Client: What surface does this nanobody cover?

Consultant: A largely helical face of an EF-hand domain-containing protein from Mortierellaceae, with hydrophobic side chains bordered by charged ones. Every structure and binding outcome discussed here is a computed prediction, not a measurement.

Client: These are the sequences, numbered sequentially rather than by an antibody scheme.

Target: MASNVTFTDKELKELTEKFTEFDTNKDGRIDVNELDKLVKSLGQSATKEELDFVLKAHDTNSDNGLDLNEFLSLMSSLRKA

Starting nanobody: QVQLVESGGGSVQAGGSLRLSCAASGYTLSDFDTGWFRQAPGKEREGVAALNTGGSRAYYADSVKGRFTVSLDNAKNTVYLQMNSLKPEDTALYYCAALRFYVDSSGRLSFSGYWGQGTQVTVSA

Backbone model:
């Protein structure tokens, strides 16, 4: 259970399912448009500017997309791991 | 409540340096992605530099790479932008931002963003 420190098993399953759902082209990455759709699906809103900012902060190879680990890193910041 | 306060703006001649500061109260900046945006007259606001949570990774816009450095001082709960080799094109209103996803008390994923009021930087030829 490598990621259990920052998320429960239920949270990890939910986040992985969300990643898979919004990775619509199945290339293993989420871009800013897909991240926007995810945020809206949660009943939240953010500007594309804000989403691009957080994406850039976690996009280690500068390909304008987050792989699953980078996505989980973005989400784990909230758990104060 | 939650506040971000920028300082350090001003006027400088081309080639000069300035250091902007953004002090936070009401939350711990290392829990956020933090950084700087700028808006020049007649242009859209653009991201300049960003730190990930904890400040271990920095992103820079191509126009500022090698000249600007973003950093976080956890003890002072303050993020800085060191701006060297300034150009007239760097003239803008500079904003500090702190952005994060968080899990609310019901266990649901949420997003929050906090912005400063901005500090003016003017670079003369």
């Amino acid at each position: 259970m490598a990621s259990n420190v920052t998320f429960t098993d239920k949270e990890l399953k939910e986040l992985t399912e969300k990643f898979t759902e919004f990775d619509t082209n199945k290339d293993g990455r989420i871009d800013v448009n897909e991240l926007d759709k995810l945020v809206k699906s949660l009943g939240q809103s953010a500007t594309k500017e804000e989403l691009d900012f957080v994406l850039k902060a976690h996009d280690t190879n500068s390909d304008n997309g987050l792989d699953l680990n980078e996505f989980l890193s973005l989400m784990s910041s909230l758990r104060k791991a | 409540q939650v506040q971000l306060v920028e300082s350090g703006g001003g006027s400088v001649q081309a080639g000069g340096s300035l250091r902007l500061s953004c002090a936070a109260s009401g939350y711990t900046l290392s829990d956020f992605d933090t950084g700087w945006f700028r808006q020049a007259p007649g242009k859209e606001r653009e991201g300049v530099a960003a730190l990930n949570t904890g400040g271990s990774r920095a992103y820079y816009a191509d126009s500022v790479k090698g000249r600007f450095t973003v950093s976080l001082d956890n003890a002072k709960n303050t993020v800085y932008l060191q701006m060297n080799s300034l150009k007239p094109e760097d003239t803008a209103l500079y904003y500090c931002a702190a952005l994060r996803f968080y899990v609310d008390s019901s266990g649901r994923l949420s997003f929050s963003g906090y912005w400063g009021q901005g500090t003016q930087v003017t670079v003369s030829a």

Substituted residues are the binder's, and the partners I name are the target's. Round one makes N52→S and T53→S in CDR2 and V103→L in CDR3, where the old residues touch A57, S77 and R79 respectively. What happens?

Consultant: Predicted affinity is about level, so the start remains the parent sequence. S52 keeps A57, S53 only grazes the target, and L103 moves to L78.

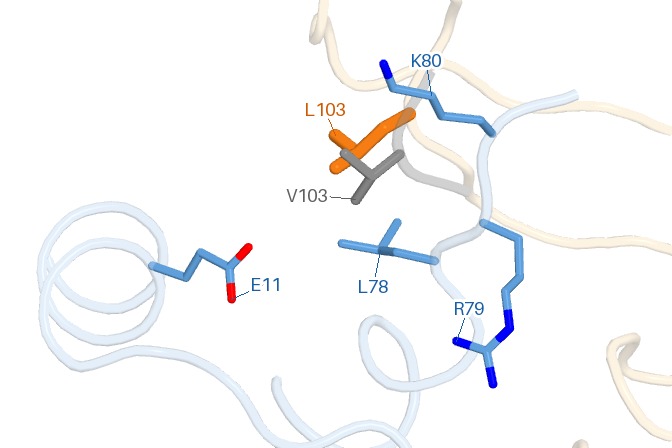
Binder V103→L, old side chain gray and new orange, with target E11, L78 and R79 in blue. Dashes in these pictures mark polar contacts in a single prediction; some don't hold up in repeat predictions, and the text doesn't count them.

Client: Next come D33→E, T53→Q, F101→S and F111→D. D33, in CDR1, hydrogen-bonds to H58, and T53 touches S77. In CDR3, F101 nestles among L35, V39, L74 and M75, while F111 meets A46 and E50.

Consultant: It is expected to be a far weaker binder, with no reliable pose. Losing both aromatic rings is a plausible but unisolated cause.

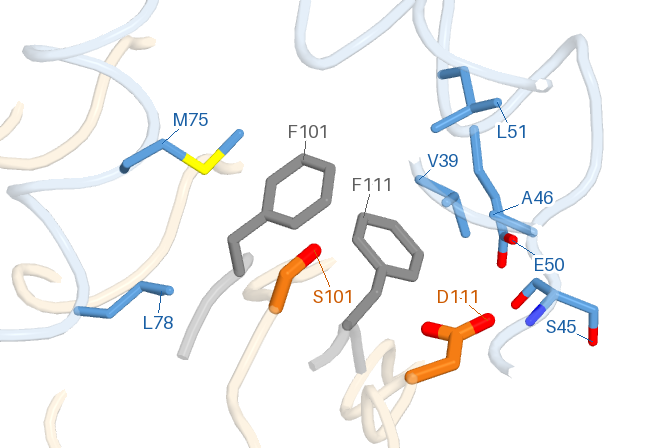
F101→S and F111→D, overlaid on the earlier pose, near target V39, E50 and M75.

Client: And F101→Y alone, in that hydrophobic pocket?

Consultant: Predicted affinity is much lower, and no dependable complex emerges. The pocket probably offers the added hydroxyl neither room nor a partner.

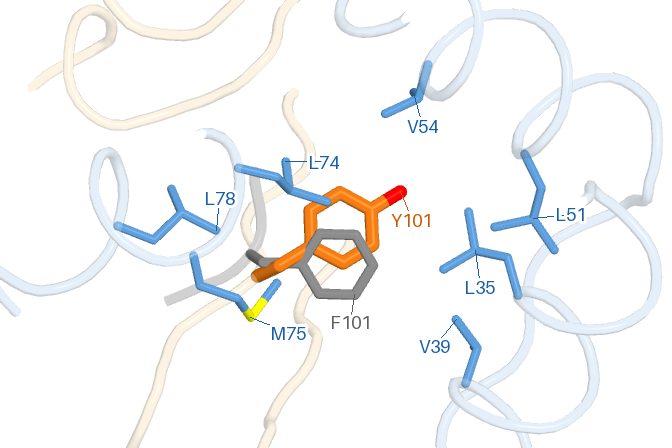
F101→Y amid target L35, V39, L74 and M75.

Client: What about T53→V, F101→L, S110→I and F111→I? S110 barely reaches Q44; the others sit as before.

Consultant: The modelled interface deteriorates sharply, leaving the placement uncertain. Hydrophobicity alone may not replace the rings' shape, though the substitutions cannot be separated.

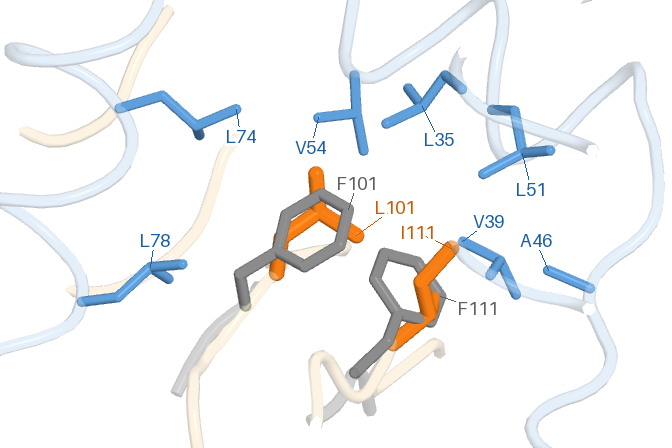
F101→L and F111→I near target V39, A46 and L74.

Client: Suppose the pocket residue alone changes, F101→D?

Consultant: That is predicted to bind far more weakly, again without a credible pose. Burying a carboxylate among nonpolar side chains is likely costly.

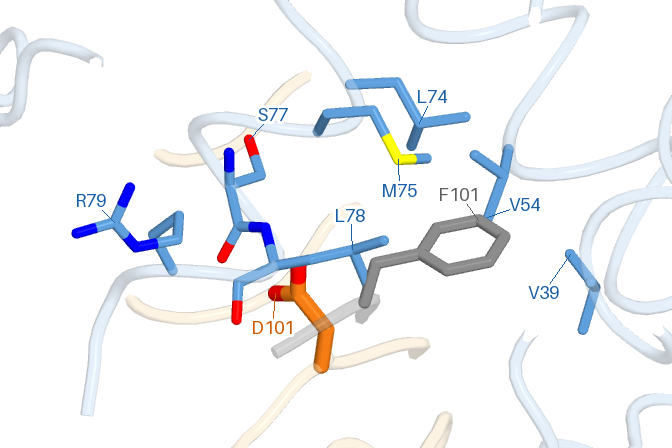
F101→D beside target V39, L74 and M75.

Client: How does V103→P fare, where valine leans on R79?

Consultant: Predicted affinity is lower. Proline touches L78 instead, but so does leucine in round one, so contacts don't explain it. Proline may constrain the loop unfavorably.

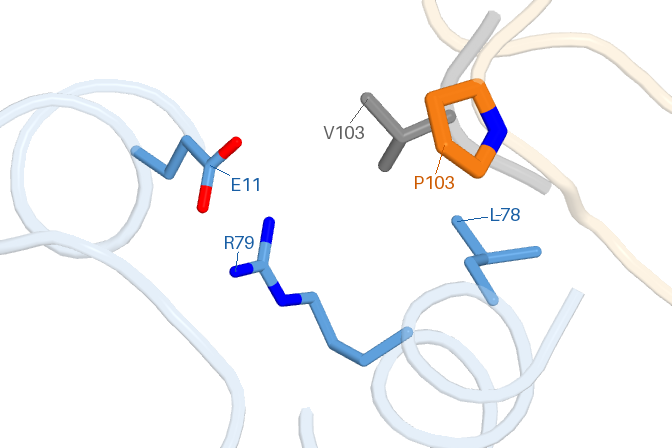
V103→P near target L78 and R79.

Client: Now L51→I, Y59→W, R100→N and F101→Y. L51 brushes A57, Y59 lies against K56, R100 skims L78, and F101 fills its pocket.

Consultant: The modelled interface deteriorates badly, with no trustworthy arrangement. F101→Y does that by itself, so we learn little about the rest.

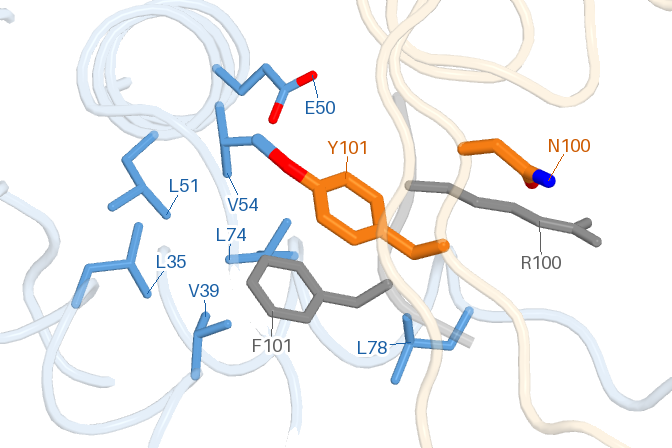
F101→Y and R100→N with target V39, L74 and L78.

Client: And R100→H alone, at that glancing contact with L78?

Consultant: Predicted affinity hardly moves. Histidine just grazes S77, suggesting the arginine contributes little.

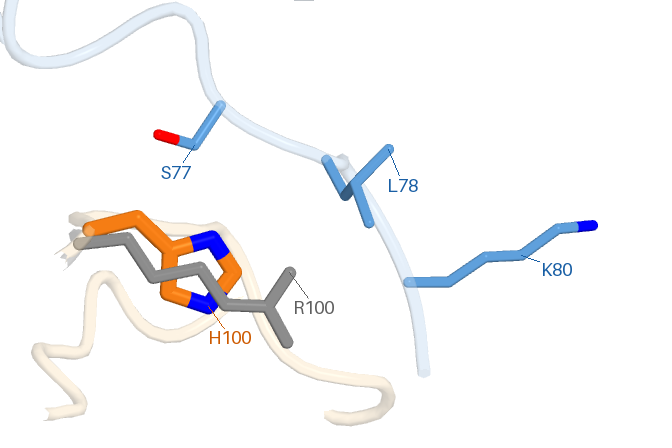
R100→H near target S77 and L78.

Client: What of L109→W in CDR3, where leucine contacts L42 and M75?

Consultant: The modelled interface improves, making this the parent sequence. Tryptophan spans E14, L15, L42 and L78, and binder S110 gains a hydrogen bond to Q44. The larger ring probably covers more hydrophobic surface in this pose.

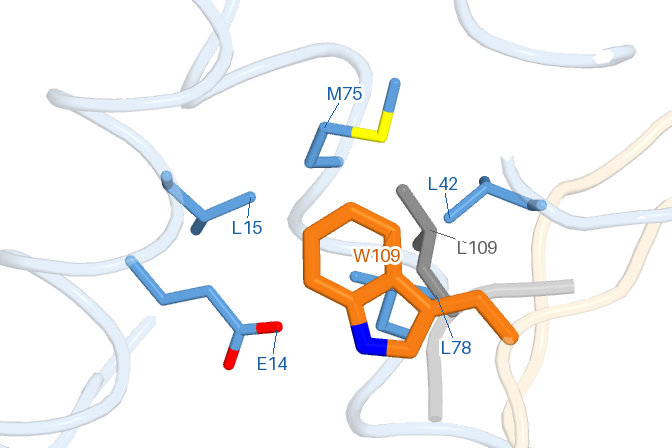
L109→W among target E14, L15, L42 and L78.

Client: Then D31→E, D33→N, R57→Q and L99→M? D31 touches K80, D33 bonds to H58, R57 meets T60, and L99 rests on E50, F53 and V54.

Consultant: It is predicted to bind about as tightly, so the parent sequence stays. E31 shifts to L78, while the others keep those partners. N33 still bonds to H58, so a charge seems unnecessary there.

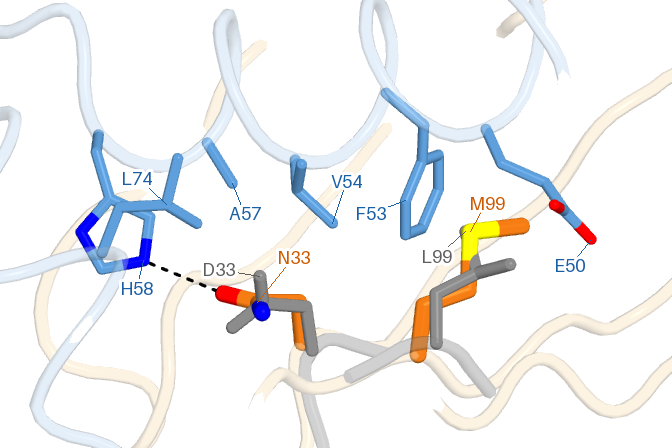
D33→N and L99→M with target F53, V54 and H58.

Client: Take D31→Y, L99→Y and S105→D. D31 and L99 sit as just described, and S105 has no lasting contact.

Consultant: Predicted affinity falls steeply. With no convincing pose, contacts cannot identify the cause.

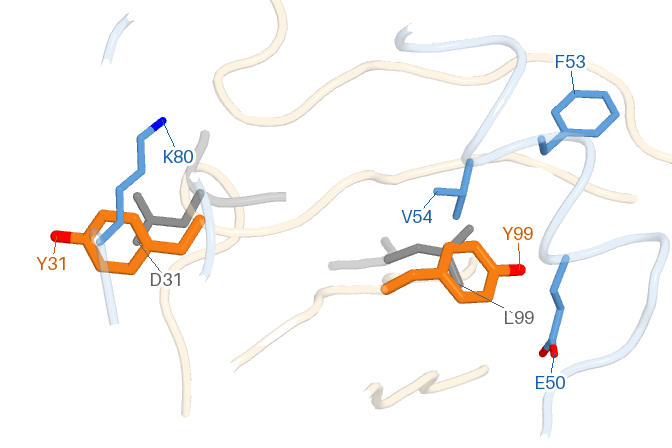
L99→Y and D31→Y near target E50, F53 and K80.

Client: And F101→S, Y102→A and F111→N? F101 now contacts V39, L74, M75 and L78; Y102 touches A81; F111 covers A46, E50 and V54.

Consultant: A far weaker binder is expected, with no settled pose. Stripping these rings from CDR3 probably removes much of its nonpolar packing.

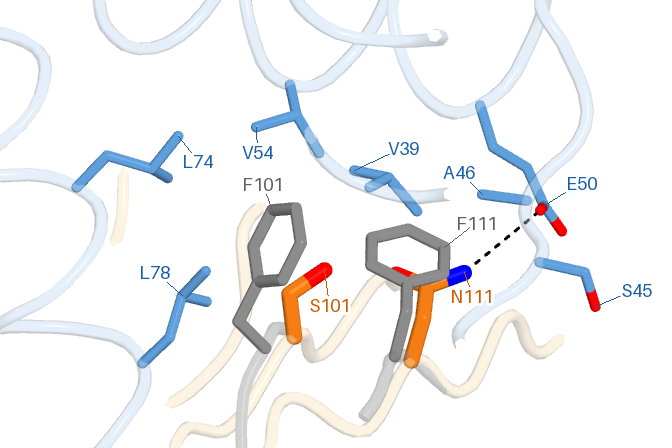
F111→N and F101→S near target V39, A46 and L74.

Client: Next, L99→Y, R100→V, W109→L and G113→K. L99 rests on E50, F53 and V54, and W109 spans E14, L15, L42 and L78. R100 skims S77, K80 and A81; G113 barely meets E50.

Consultant: This is predicted to bind more tightly and becomes the parent sequence. The pose shifts. Y99 hydrogen-bonds to E50, while K113 forms a salt bridge with it and bonds to the S45 backbone. V100 contacts L78, and L109 settles among L15, K18, L38, L42 and M75. Pairing with E50 plausibly helps, but no substitution is isolated, and Y99's earlier showing suggests that context matters.

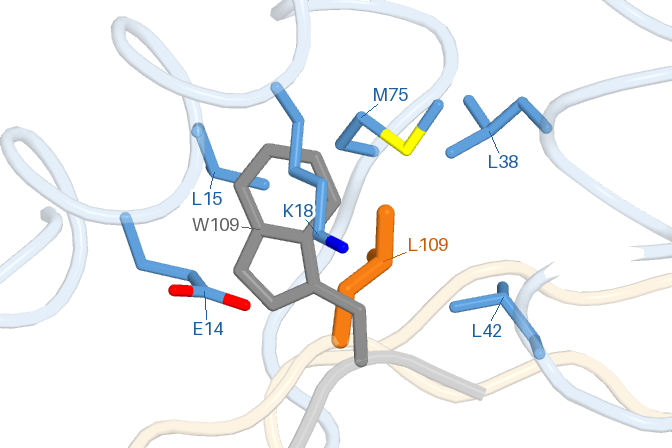
W109→L, with the old binder overlaid on the new pose, near target L15, L38 and L42.

Client: What does Y59→K do in CDR2, where tyrosine lies against F53 and K56?

Consultant: Predicted affinity is much lower. Lysine loses F53 and keeps only K56, probably trading aromatic packing for repulsion between positive charges.

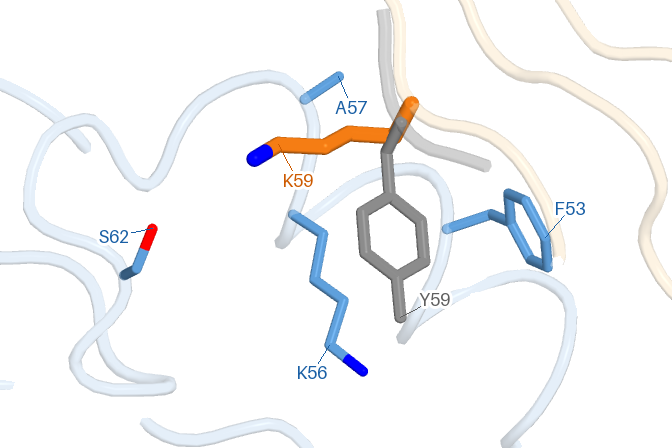
Y59→K beside target F53 and K56.

Client: Consider D31→Y, R57→N, V103→L and K113→S. D31 touches L78, R57 bonds to the A57 and D59 backbones, V103 meets E11, L15 and the S76 backbone, and K113 pairs with E50.

Consultant: The modelled interface deteriorates greatly. Y31 reaches V5 and S76, N57 keeps only A57, and L103 loses its backbone bond. S113 has no stable partner, and binder Y99's bond to E50 disappears too. Losing the E50 pairing is a likely, unproven cause.

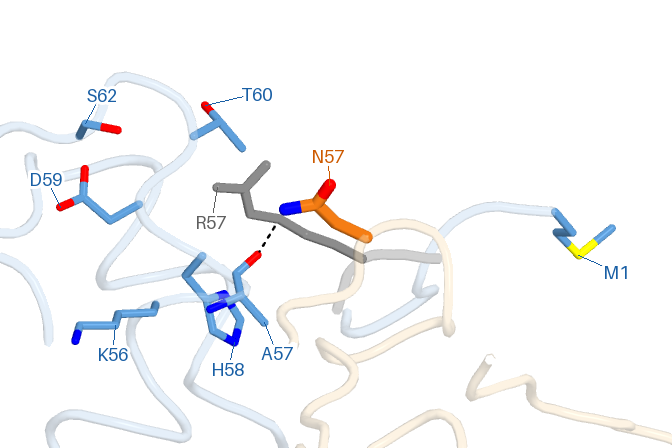
R57→N near target A57, D59 and T60.

Client: How about D31→Q, S106→D and L109→Y? D31 touches L78, S106 grazes K10, and L109 occupies its patch around L38 and L42.

Consultant: It is expected to be a weaker binder. Q31 keeps L78, D106 finds no partner, and Y109 retains only L15. Tyrosine may fit this shifted pose poorly, despite tryptophan suiting the earlier one.

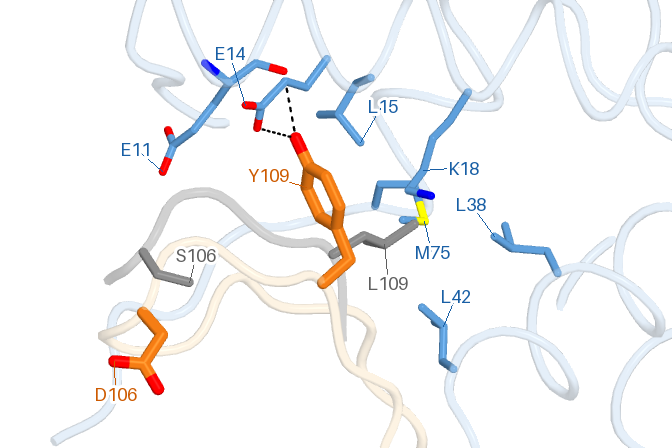
L109→Y and S106→D with target L15, L38 and L42.

Client: And S105→D, R108→P and S110→R, all in CDR3? S105 has no steady partner, R108 brushes E14, and S110 brushes L42.

Consultant: Predicted affinity is higher, giving a new parent sequence. D105 hydrogen-bonds to T8 and contacts R79, despite the like charge of nearby E11. Binder V103 gains F7, S77 and a backbone bond with L78. P108 and R110 remain peripheral. Proline might steady the loop, but the credit belongs to the combination.

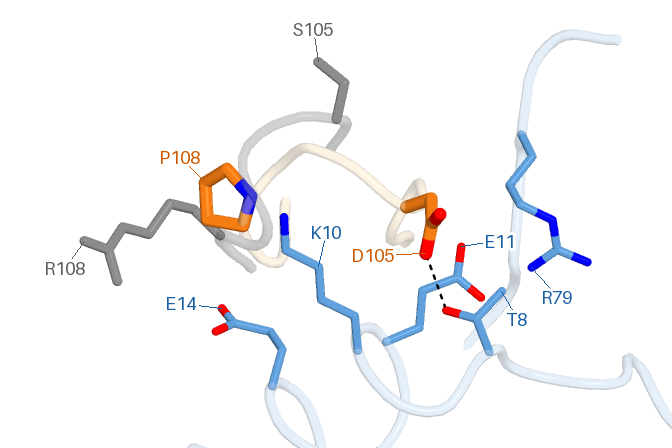
S105→D and R108→P, with the old binder overlaid on the new pose, near target T8, E11 and R79.

Client: What about D31→Y, S56→G and R57→N? D31 contacts S76 and L78, S56 has no regular partner, and R57 reaches A57, D59 and T60.

Consultant: The modelled interface is essentially unchanged, so the parent sequence stands. Y31 adds V5, G56 stays clear, and N57 keeps only its bond to A57. Tolerating Y31 and N57 here points toward K113→S or V103→L as the earlier problem.

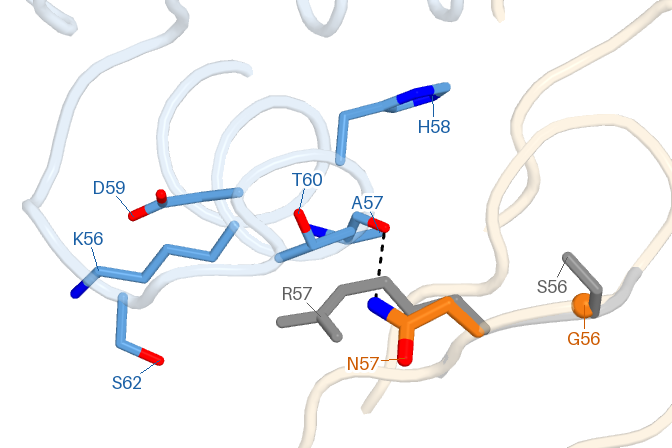
R57→N and S56→G near target A57, D59 and T60.

Client: Which design comes out best overall?

Consultant: The current parent sequence, carrying L99→Y, R100→V, S105→D, R108→P, S110→R and G113→K. It is predicted to bind far more tightly than the start, with a confidently modelled interface.

Final nanobody: QVQLVESGGGSVQAGGSLRLSCAASGYTLSDFDTGWFRQAPGKEREGVAALNTGGSRAYYADSVKGRFTVSLDNAKNTVYLQMNSLKPEDTALYYCAAYVFYVDDSGPLRFSKYWGQGTQVTVSA

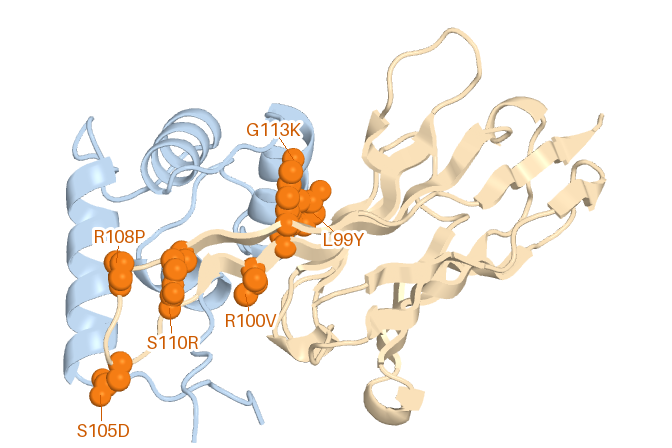
The final complex, target pale blue and binder pale orange, with side chains differing from the start as orange spheres.

Client: So what does this target want?

Consultant: The predictions favor phenylalanine at binder position 101, in the target's L35, V39, L74 and M75 pocket, and tyrosine at 59 against target F53 and K56. Binder 109 suits a hydrophobic side chain, leucine in the final pose. Binder F111 seems worth keeping, though it never changes alone.

Around that core, they favor combinations placing binder Y99 and K113 at target E50, and binder D105 near target T8, with a hydrogen-bonding residue at 33 for target H58. Binder positions 31 and 57 look more forgiving. They argue against polar or charged replacements at 101, even tyrosine, against lysine at 59, and against proline at 103.